# Designing a minibinder against proteasome assembly chaperone 3

The target is proteasome assembly chaperone 3, from the PX clade, and the sequence may cover just one domain.

Target: MEQAVRQGALELHGITTEIVVQSFSDRTMVNVTQLEKMGTMLLVTSEASGMGGRSFNVKTLLGRRDDPLLLVYARQLAEQMRLDHPLLLAIALKEEGRDSATFAAVVNKVLALGQ

The site is a sheet of strands, including target V5, Q7, M29, M41, L61 and L62, bordered by loops carrying F24, R27, M38, G39 and R64. The binder has 63 residues and three helices.

Starting binder: DVEELIEEYGDFNEEDLKEIIKIVEKLVKSSFKPPKSELNDIANRWFKLYPQLVKELKKILSQ

In silico complex, binder last:
């Protein structure tokens, strides 16, 4: 089975973030939660650009639609995981868990789990 | 109901919900069993939520 599931957690300033990365050959699912909920669901798709690079399209499918931090999470993960297939991100953050240090730690943990 | 799974779900588009269902149903049907490598088994807790999410979204679409 070419499927992989990785899981982990990190704690920063008293906030626990649970992370699950589920990789398939044609898609990846990532869950990031500080609230024990799936939260907001975002879909990242990529297309080959006419300029030889990759273009990422991020769309909120369900949940908080006016939250630019979640869009940044989705784009950063797709770019750094070097995905060439869709990413479905389910993410739920506490208000006190939205700082830049937490962002960097979560991104690094997801990348480590998705290696 | 879906509000217990999703933090906030204001307006939605039926096409978007169908896309979520499509992706998540493939995850459910994969027959994947997460490894038991950690006492908390975070992945198993989340895998139990996938069928519930699909069921709730389909319920919304059938209205």
């Amino acid at each position: 089975m070419e499927q992989a599931v990785r899981q982990g957690a990190l704690e920063l300033h008293g906030i626990t973030t649970e992370i699950v990365v589920q990789s398939f050959s044609d898609r990846t699912m990532v869950n990031v939660t500080q609230l024990e909920k799936m939260g907001t669901m975002l879909l990242v798709t990529s297309e080959a650009s006419g300029m030889g690079g990759r273009s990422f399209n991020v769309k909120t499918l369900l949940g908080r639609r006016d939250d630019p931090l979640l869009l940044v999470y989705a784009r950063q993960l797709a770019e750094q995981m070097r995905l060439d297939h869709p990413l479905l991100l389910a993410i739920a953050l506490k208000e006190e868990g939205r700082d830049s240090a937490t962002f960097a730690a979560v991104v690094n943990k997801v990348l480590a789990l998705g290696q | 109901d879906v509000e217990e799974l999703i933090e906030e779900y204001g307006d939605f588009n039926e096409e978007d919900l169908k896309e979520i269902i499509k992706i998540v149903e493939k995850l459910v049907k994969s027959s994947f069993k997460p490894p038991k490598s950690e006492l908390n088994d975070i992945a198993n807790r989340w895998f139990k939520l996938y069928p519930q999410l699909v069921k709730e979204l389909k319920k919304i679409l059938s209205q």

All structures and binding effects here are computed, and none has been tested experimentally. Each variant is built on the incumbent, the best design so far, and compared with it. Residues belong to the binder unless labelled as the target's.

## K26E and F47L

Q: What do a charge reversal in helix 2 and a smaller side chain in helix 3 do?

A: The variant ranks lower. E26 forms a salt bridge with target R27, which K26 lies against. But F47 packs on target V5, whereas L47 only grazes target Q22. Lost packing may outweigh the charge pairing.

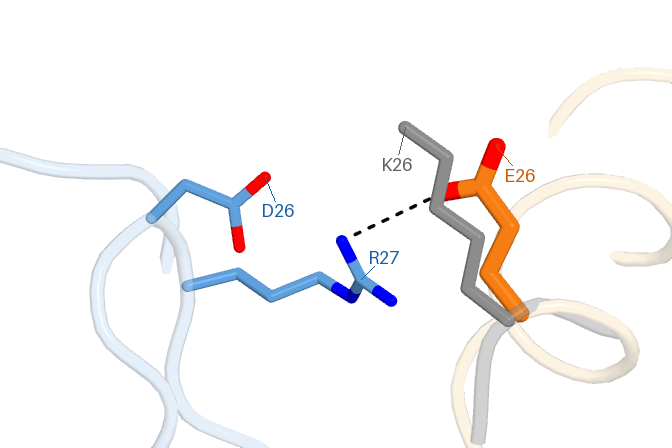
K26E near target D26 and R27, with the old side chain gray, the new one orange and target residues blue. Throughout, dashed lines are the polar contacts of just the one model drawn; the text follows the consensus of the predictions, so the two can differ.

## L5Y and A43V

Q: How do larger residues fare in helices 1 and 3?

A: Computed binding goes down sharply, and no reliable pose emerges. In the incumbent, L5 makes backbone hydrogen bonds with target M38 and G39, and A43 with target Q7. Extra bulk may prevent such close approaches.

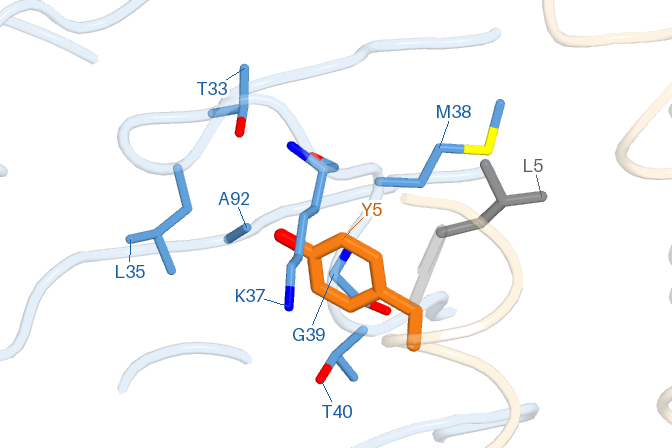
L5Y overlaid on the earlier pose, near target K37, M38 and G39.

## E8K and F12L

Q: What follows from changing the first loop?

A: The pair is predicted to be deleterious, with an uncertain pose. E8 forms a salt bridge with target R64, which lysine would probably repel. F12 only brushes target L62 and R65.

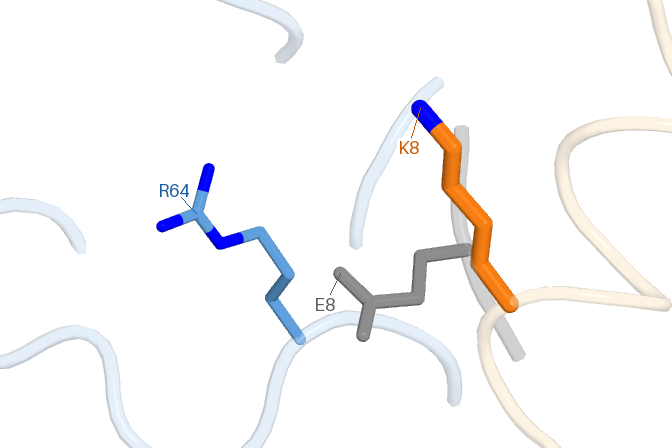
E8K overlaid on the earlier pose, beside target R64.

## L5F and R45L

Q: What about a ring in helix 1 and an uncharged residue in helix 3?

A: They are predicted to be neutral, so the incumbent stays. F5 keeps the backbone bond to target M38 but not G39. L45 gives up the salt bridge to target E18. New contacts elsewhere, including F32 on target Q3, may compensate.

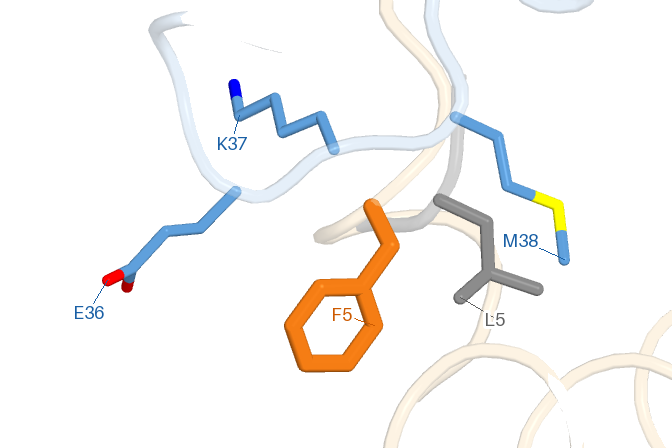
L5F beside target E36, K37 and M38.

## L17I and L53V

Q: How do beta-branched residues compare with leucine in helices 2 and 3?

A: Computed binding goes down. I17 loses leucine's contact with target L62, and V53 reaches target M38 but no longer M41. These hydrophobic patches seem to reward leucine's reach.

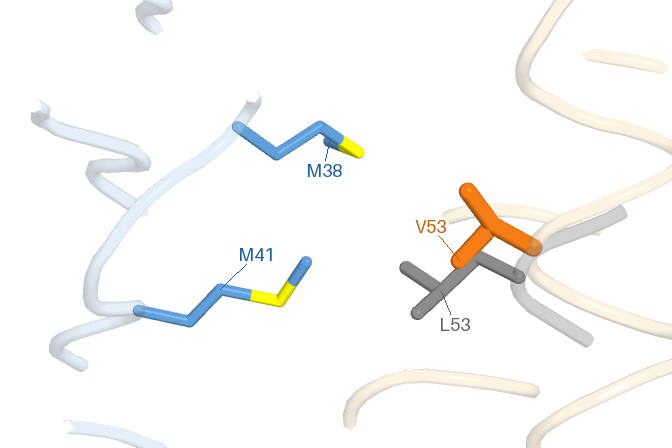
L53V beside target M38 and M41.

## I42Q and A43F

Q: What happens when these helix 3 neighbors change together?

A: The variant ranks far lower and cannot be placed reliably. I42 normally rests on target Q7 and E18. Glutamine may pack less well there, and phenylalanine may crowd the backbone bond between position 43 and target Q7.

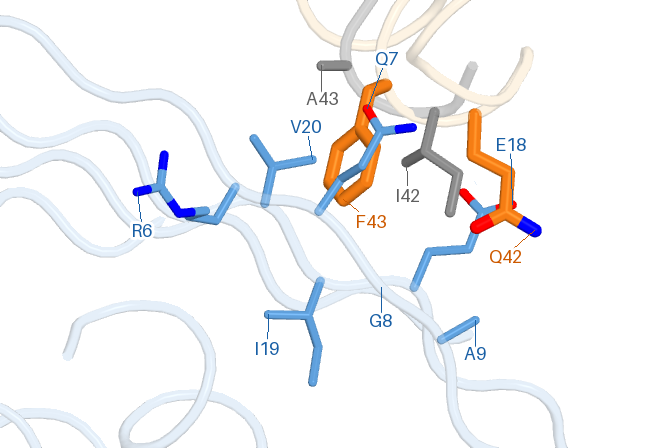
I42Q and A43F overlaid on the earlier pose, near target Q7 and E18.

## I6V and A43K

Q: What about trimming a helix 1 residue and lengthening one in helix 3?

A: The prediction is strongly deleterious, with no dependable pose. Valine may underfill the space I6 occupies against target G39, M41 and L62. Every replacement of A43 so far accompanies a steep fall, suggesting limited room, though none is isolated.

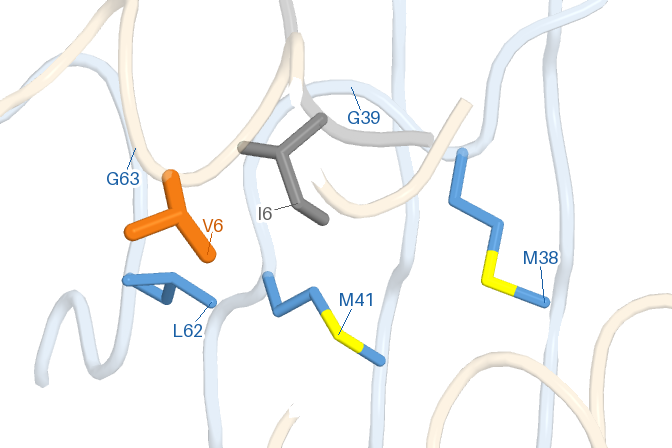
I6V overlaid on the earlier pose, near target G39, M41 and L62.

## L5F and D11K

Q: How does F5 fare with a charge reversal in the first loop?

A: This variant ranks lower, its pose unresolved. D11 makes a backbone hydrogen bond to target R65. Since L5F appears earlier in a neutral pair, lysine near that arginine is the likelier cause.

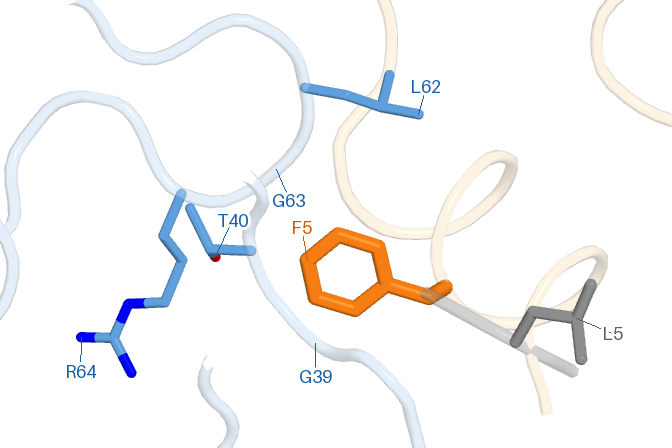
L5F overlaid on the earlier pose, near target G39, L62 and R64.

## E38A and L49F

Q: What do a loop alanine and a helix 3 phenylalanine bring?

A: Computed binding drops. Position 38 makes no lasting contact either way. F49 packs on target M38, which L49 only skims, but L5 loses its backbone bonds to target M38 and G39, possibly a greater cost.

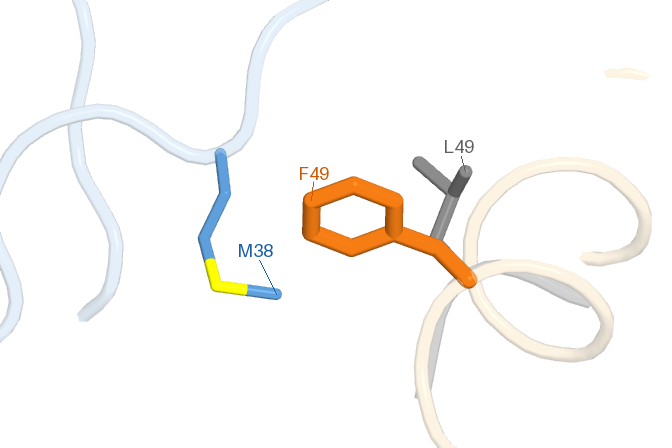
L49F beside target M38.

## N13H and Y50L

Q: What comes of a histidine in the first loop and a leucine in helix 3?

A: The pair is predicted to be beneficial and joins the incumbent. Neither residue at 13 holds a contact. L50 gives up tyrosine's hydrogen bond to target N31 and only lightly touches target Q22 and M38. These contacts do not explain the gain, though F32 newly packs on target Q3 and A4.

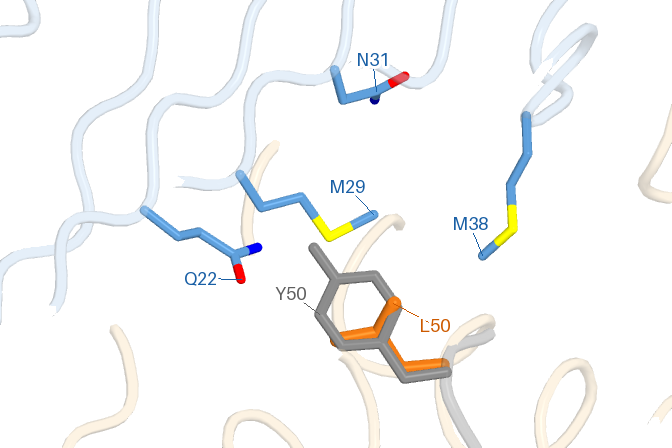
Y50L among target Q22, M29, N31 and M38.

## I6T and D11S

Q: How do small hydroxyl residues do in helix 1 and the following loop?

A: Computed binding falls steeply. T6 loses the packing on target G39, M41 and L62, S11 loses the bond to target R65, and L5's backbone bonds vanish. Threonine is probably too small and polar for this patch.

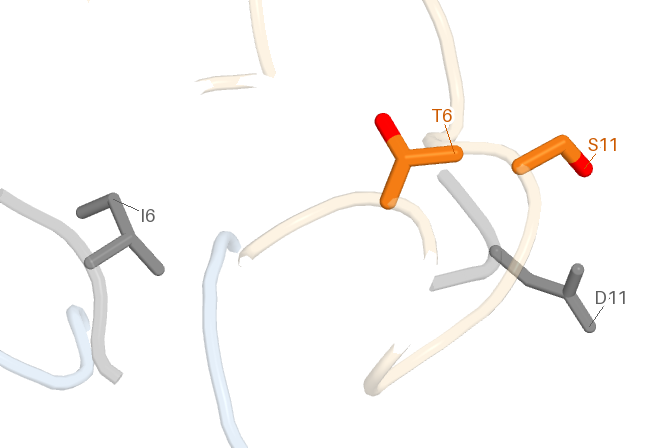
I6T and D11S, with the old binder overlaid on the new pose and no target residue near enough to draw.

## I20L and S30R

Q: What is the effect of these helix 2 mutations?

A: The variant ranks higher and becomes the incumbent. L20 keeps isoleucine's contacts with target M41, L61 and L62 and adds L88. R30 stays on target F24 and trades a hydrogen bond to target Q3 for a salt bridge with target D26, despite nearby target R27. Either change could help.

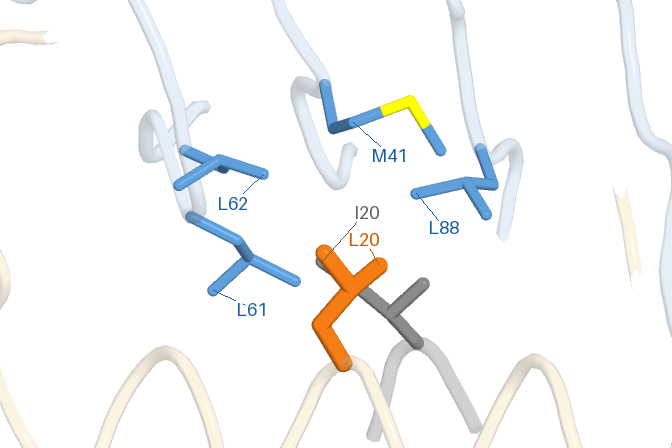
I20L among target M41, L61, L62 and L88.

## E7Y and G10S

Q: What happens with tyrosine and serine in the first loop?

A: Computed binding goes up, and both mutations are carried forward. Y7 exchanges a salt bridge with target R64 for packing on target L35 and K37. S10 hydrogen-bonds to the backbone of target G63, which glycine scarcely meets. I6 also gains a backbone bond with target G39, suggesting a better-seated helix 1.

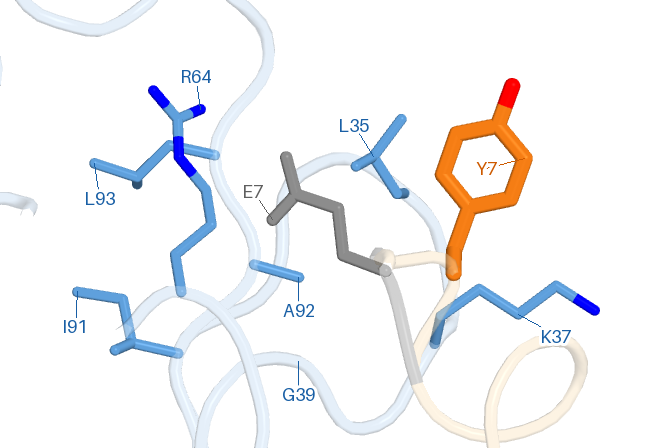
E7Y near target L35, K37 and R64.

## F12E and L27I

Q: What about an acid in the first loop and isoleucine in helix 2?

A: They are predicted to be deleterious. F12 now packs on target L62, and E12 loses that contact. I27 keeps target F24 and M29 and adds target R27, so the lost ring seems the likelier problem.

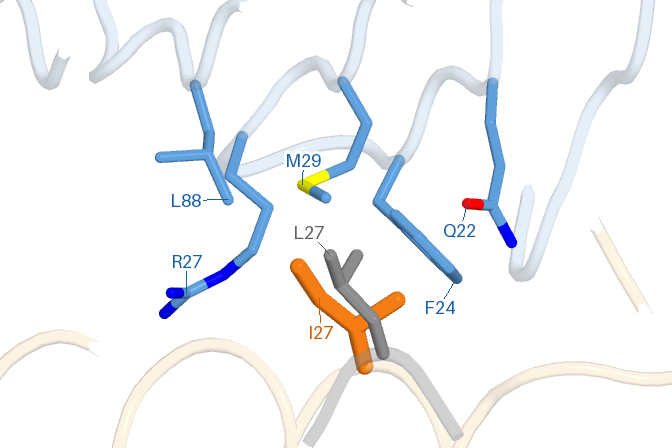
L27I near target F24, R27 and M29.

## F12E and K26E

Q: How does E12 fare with a charge reversal in helix 2?

A: The variant ranks lower. E26 turns a like-charge encounter with target R27 into a salt bridge, but E12 again leaves target L62. Both F12E variants also lose L5's backbone bond to target M38, hinting that F12 supports helix 1.

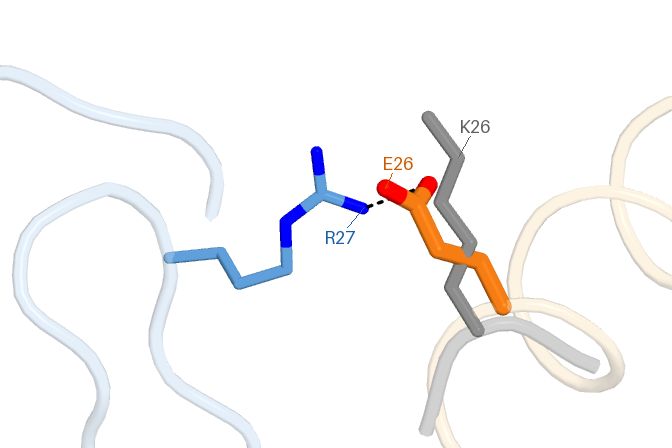
K26E beside target R27.

## V24S and P34M

Q: What do serine in helix 2 and methionine in the next loop change?

A: Computed binding holds about level, and neither is kept. S24 loses a marginal contact with target L88, while M34 reaches target Q3, which proline does not. Both positions look peripheral.

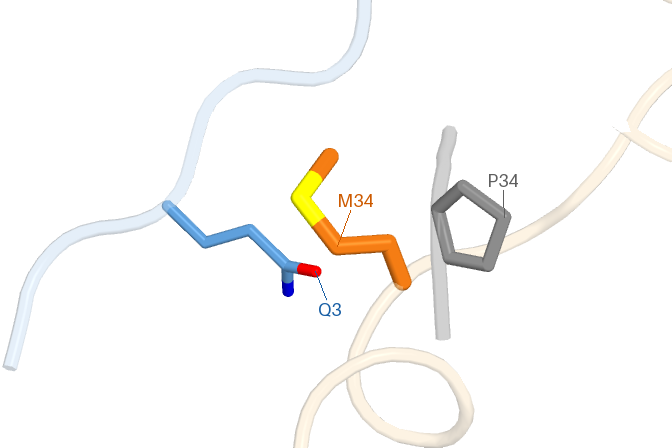
P34M beside target Q3.

## R30W and L50A

Q: What follows from tryptophan in helix 2 and alanine in helix 3?

A: The variant ranks much lower. W30 packs on target M1, abandoning target F24 and the salt bridge to target D26. A50 loses leucine's light contacts with target Q22 and M38 and may leave a cavity.

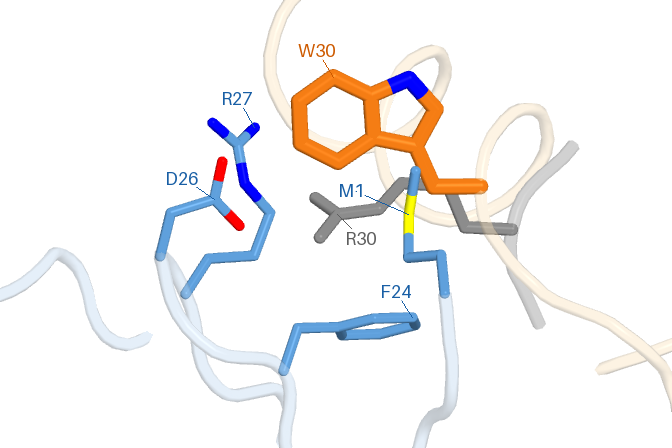
R30W near target M1, F24, D26 and R27.

## S31T and P34M

Q: How does M34 do alongside threonine in helix 2?

A: Computed binding goes down. T31 hydrogen-bonds to target Q22, which serine only grazes, and M34 again meets target Q3. Contacts elsewhere rearrange, with V2 leaving target L62, but the cause is unclear.

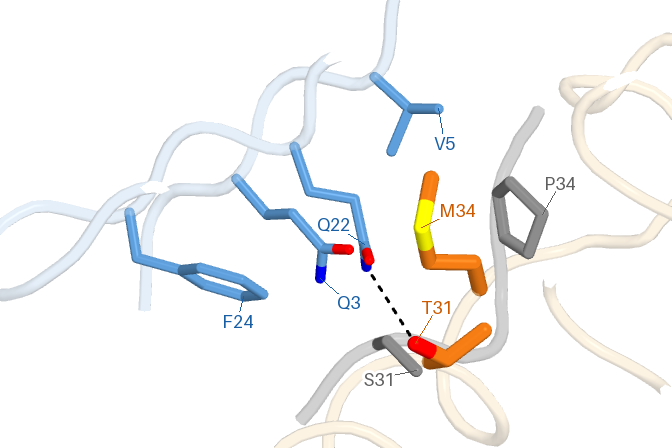
S31T and P34M near target Q3, V5, Q22 and F24.

## The final design

The best design carries E7Y, G10S, N13H, I20L, S30R and Y50L. It ranks far above the start, with a confidently predicted interface.

Final binder: DVEELIYEYSDFHEEDLKELIKIVEKLVKRSFKPPKSELNDIANRWFKLLPQLVKELKKILSQ

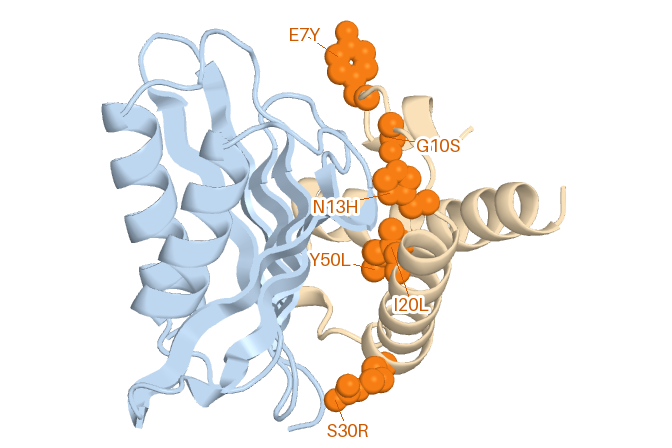
The final complex, with the target pale blue, the binder pale orange and changed side chains as orange spheres.

## What this target wants

Because mutations come in pairs, individual preferences remain inferences. The predictions favor a hydrophobic center: I6, F12 and L20 around target L62, L27 on target F24 and M29, W46 across the sheet, F47 on target V5 and L53 on target M38. Leucine suits position 50.

Around that center, they favor backbone bonds from L5 and I6 to target M38 and G39, and a small A43 beside target Q7. At the edges, they favor aromatic Y7 against target L35 and K37, the S10 hydroxyl at target G63, and positive R30 by target D26.

They disfavor larger residues at 43, smaller or polar ones at 6, an acid at 12, and lysine at 8 or 11 near target R64 and R65. An added contact, such as the E26 salt bridge, does not raise predicted binding when central packing is lost alongside it.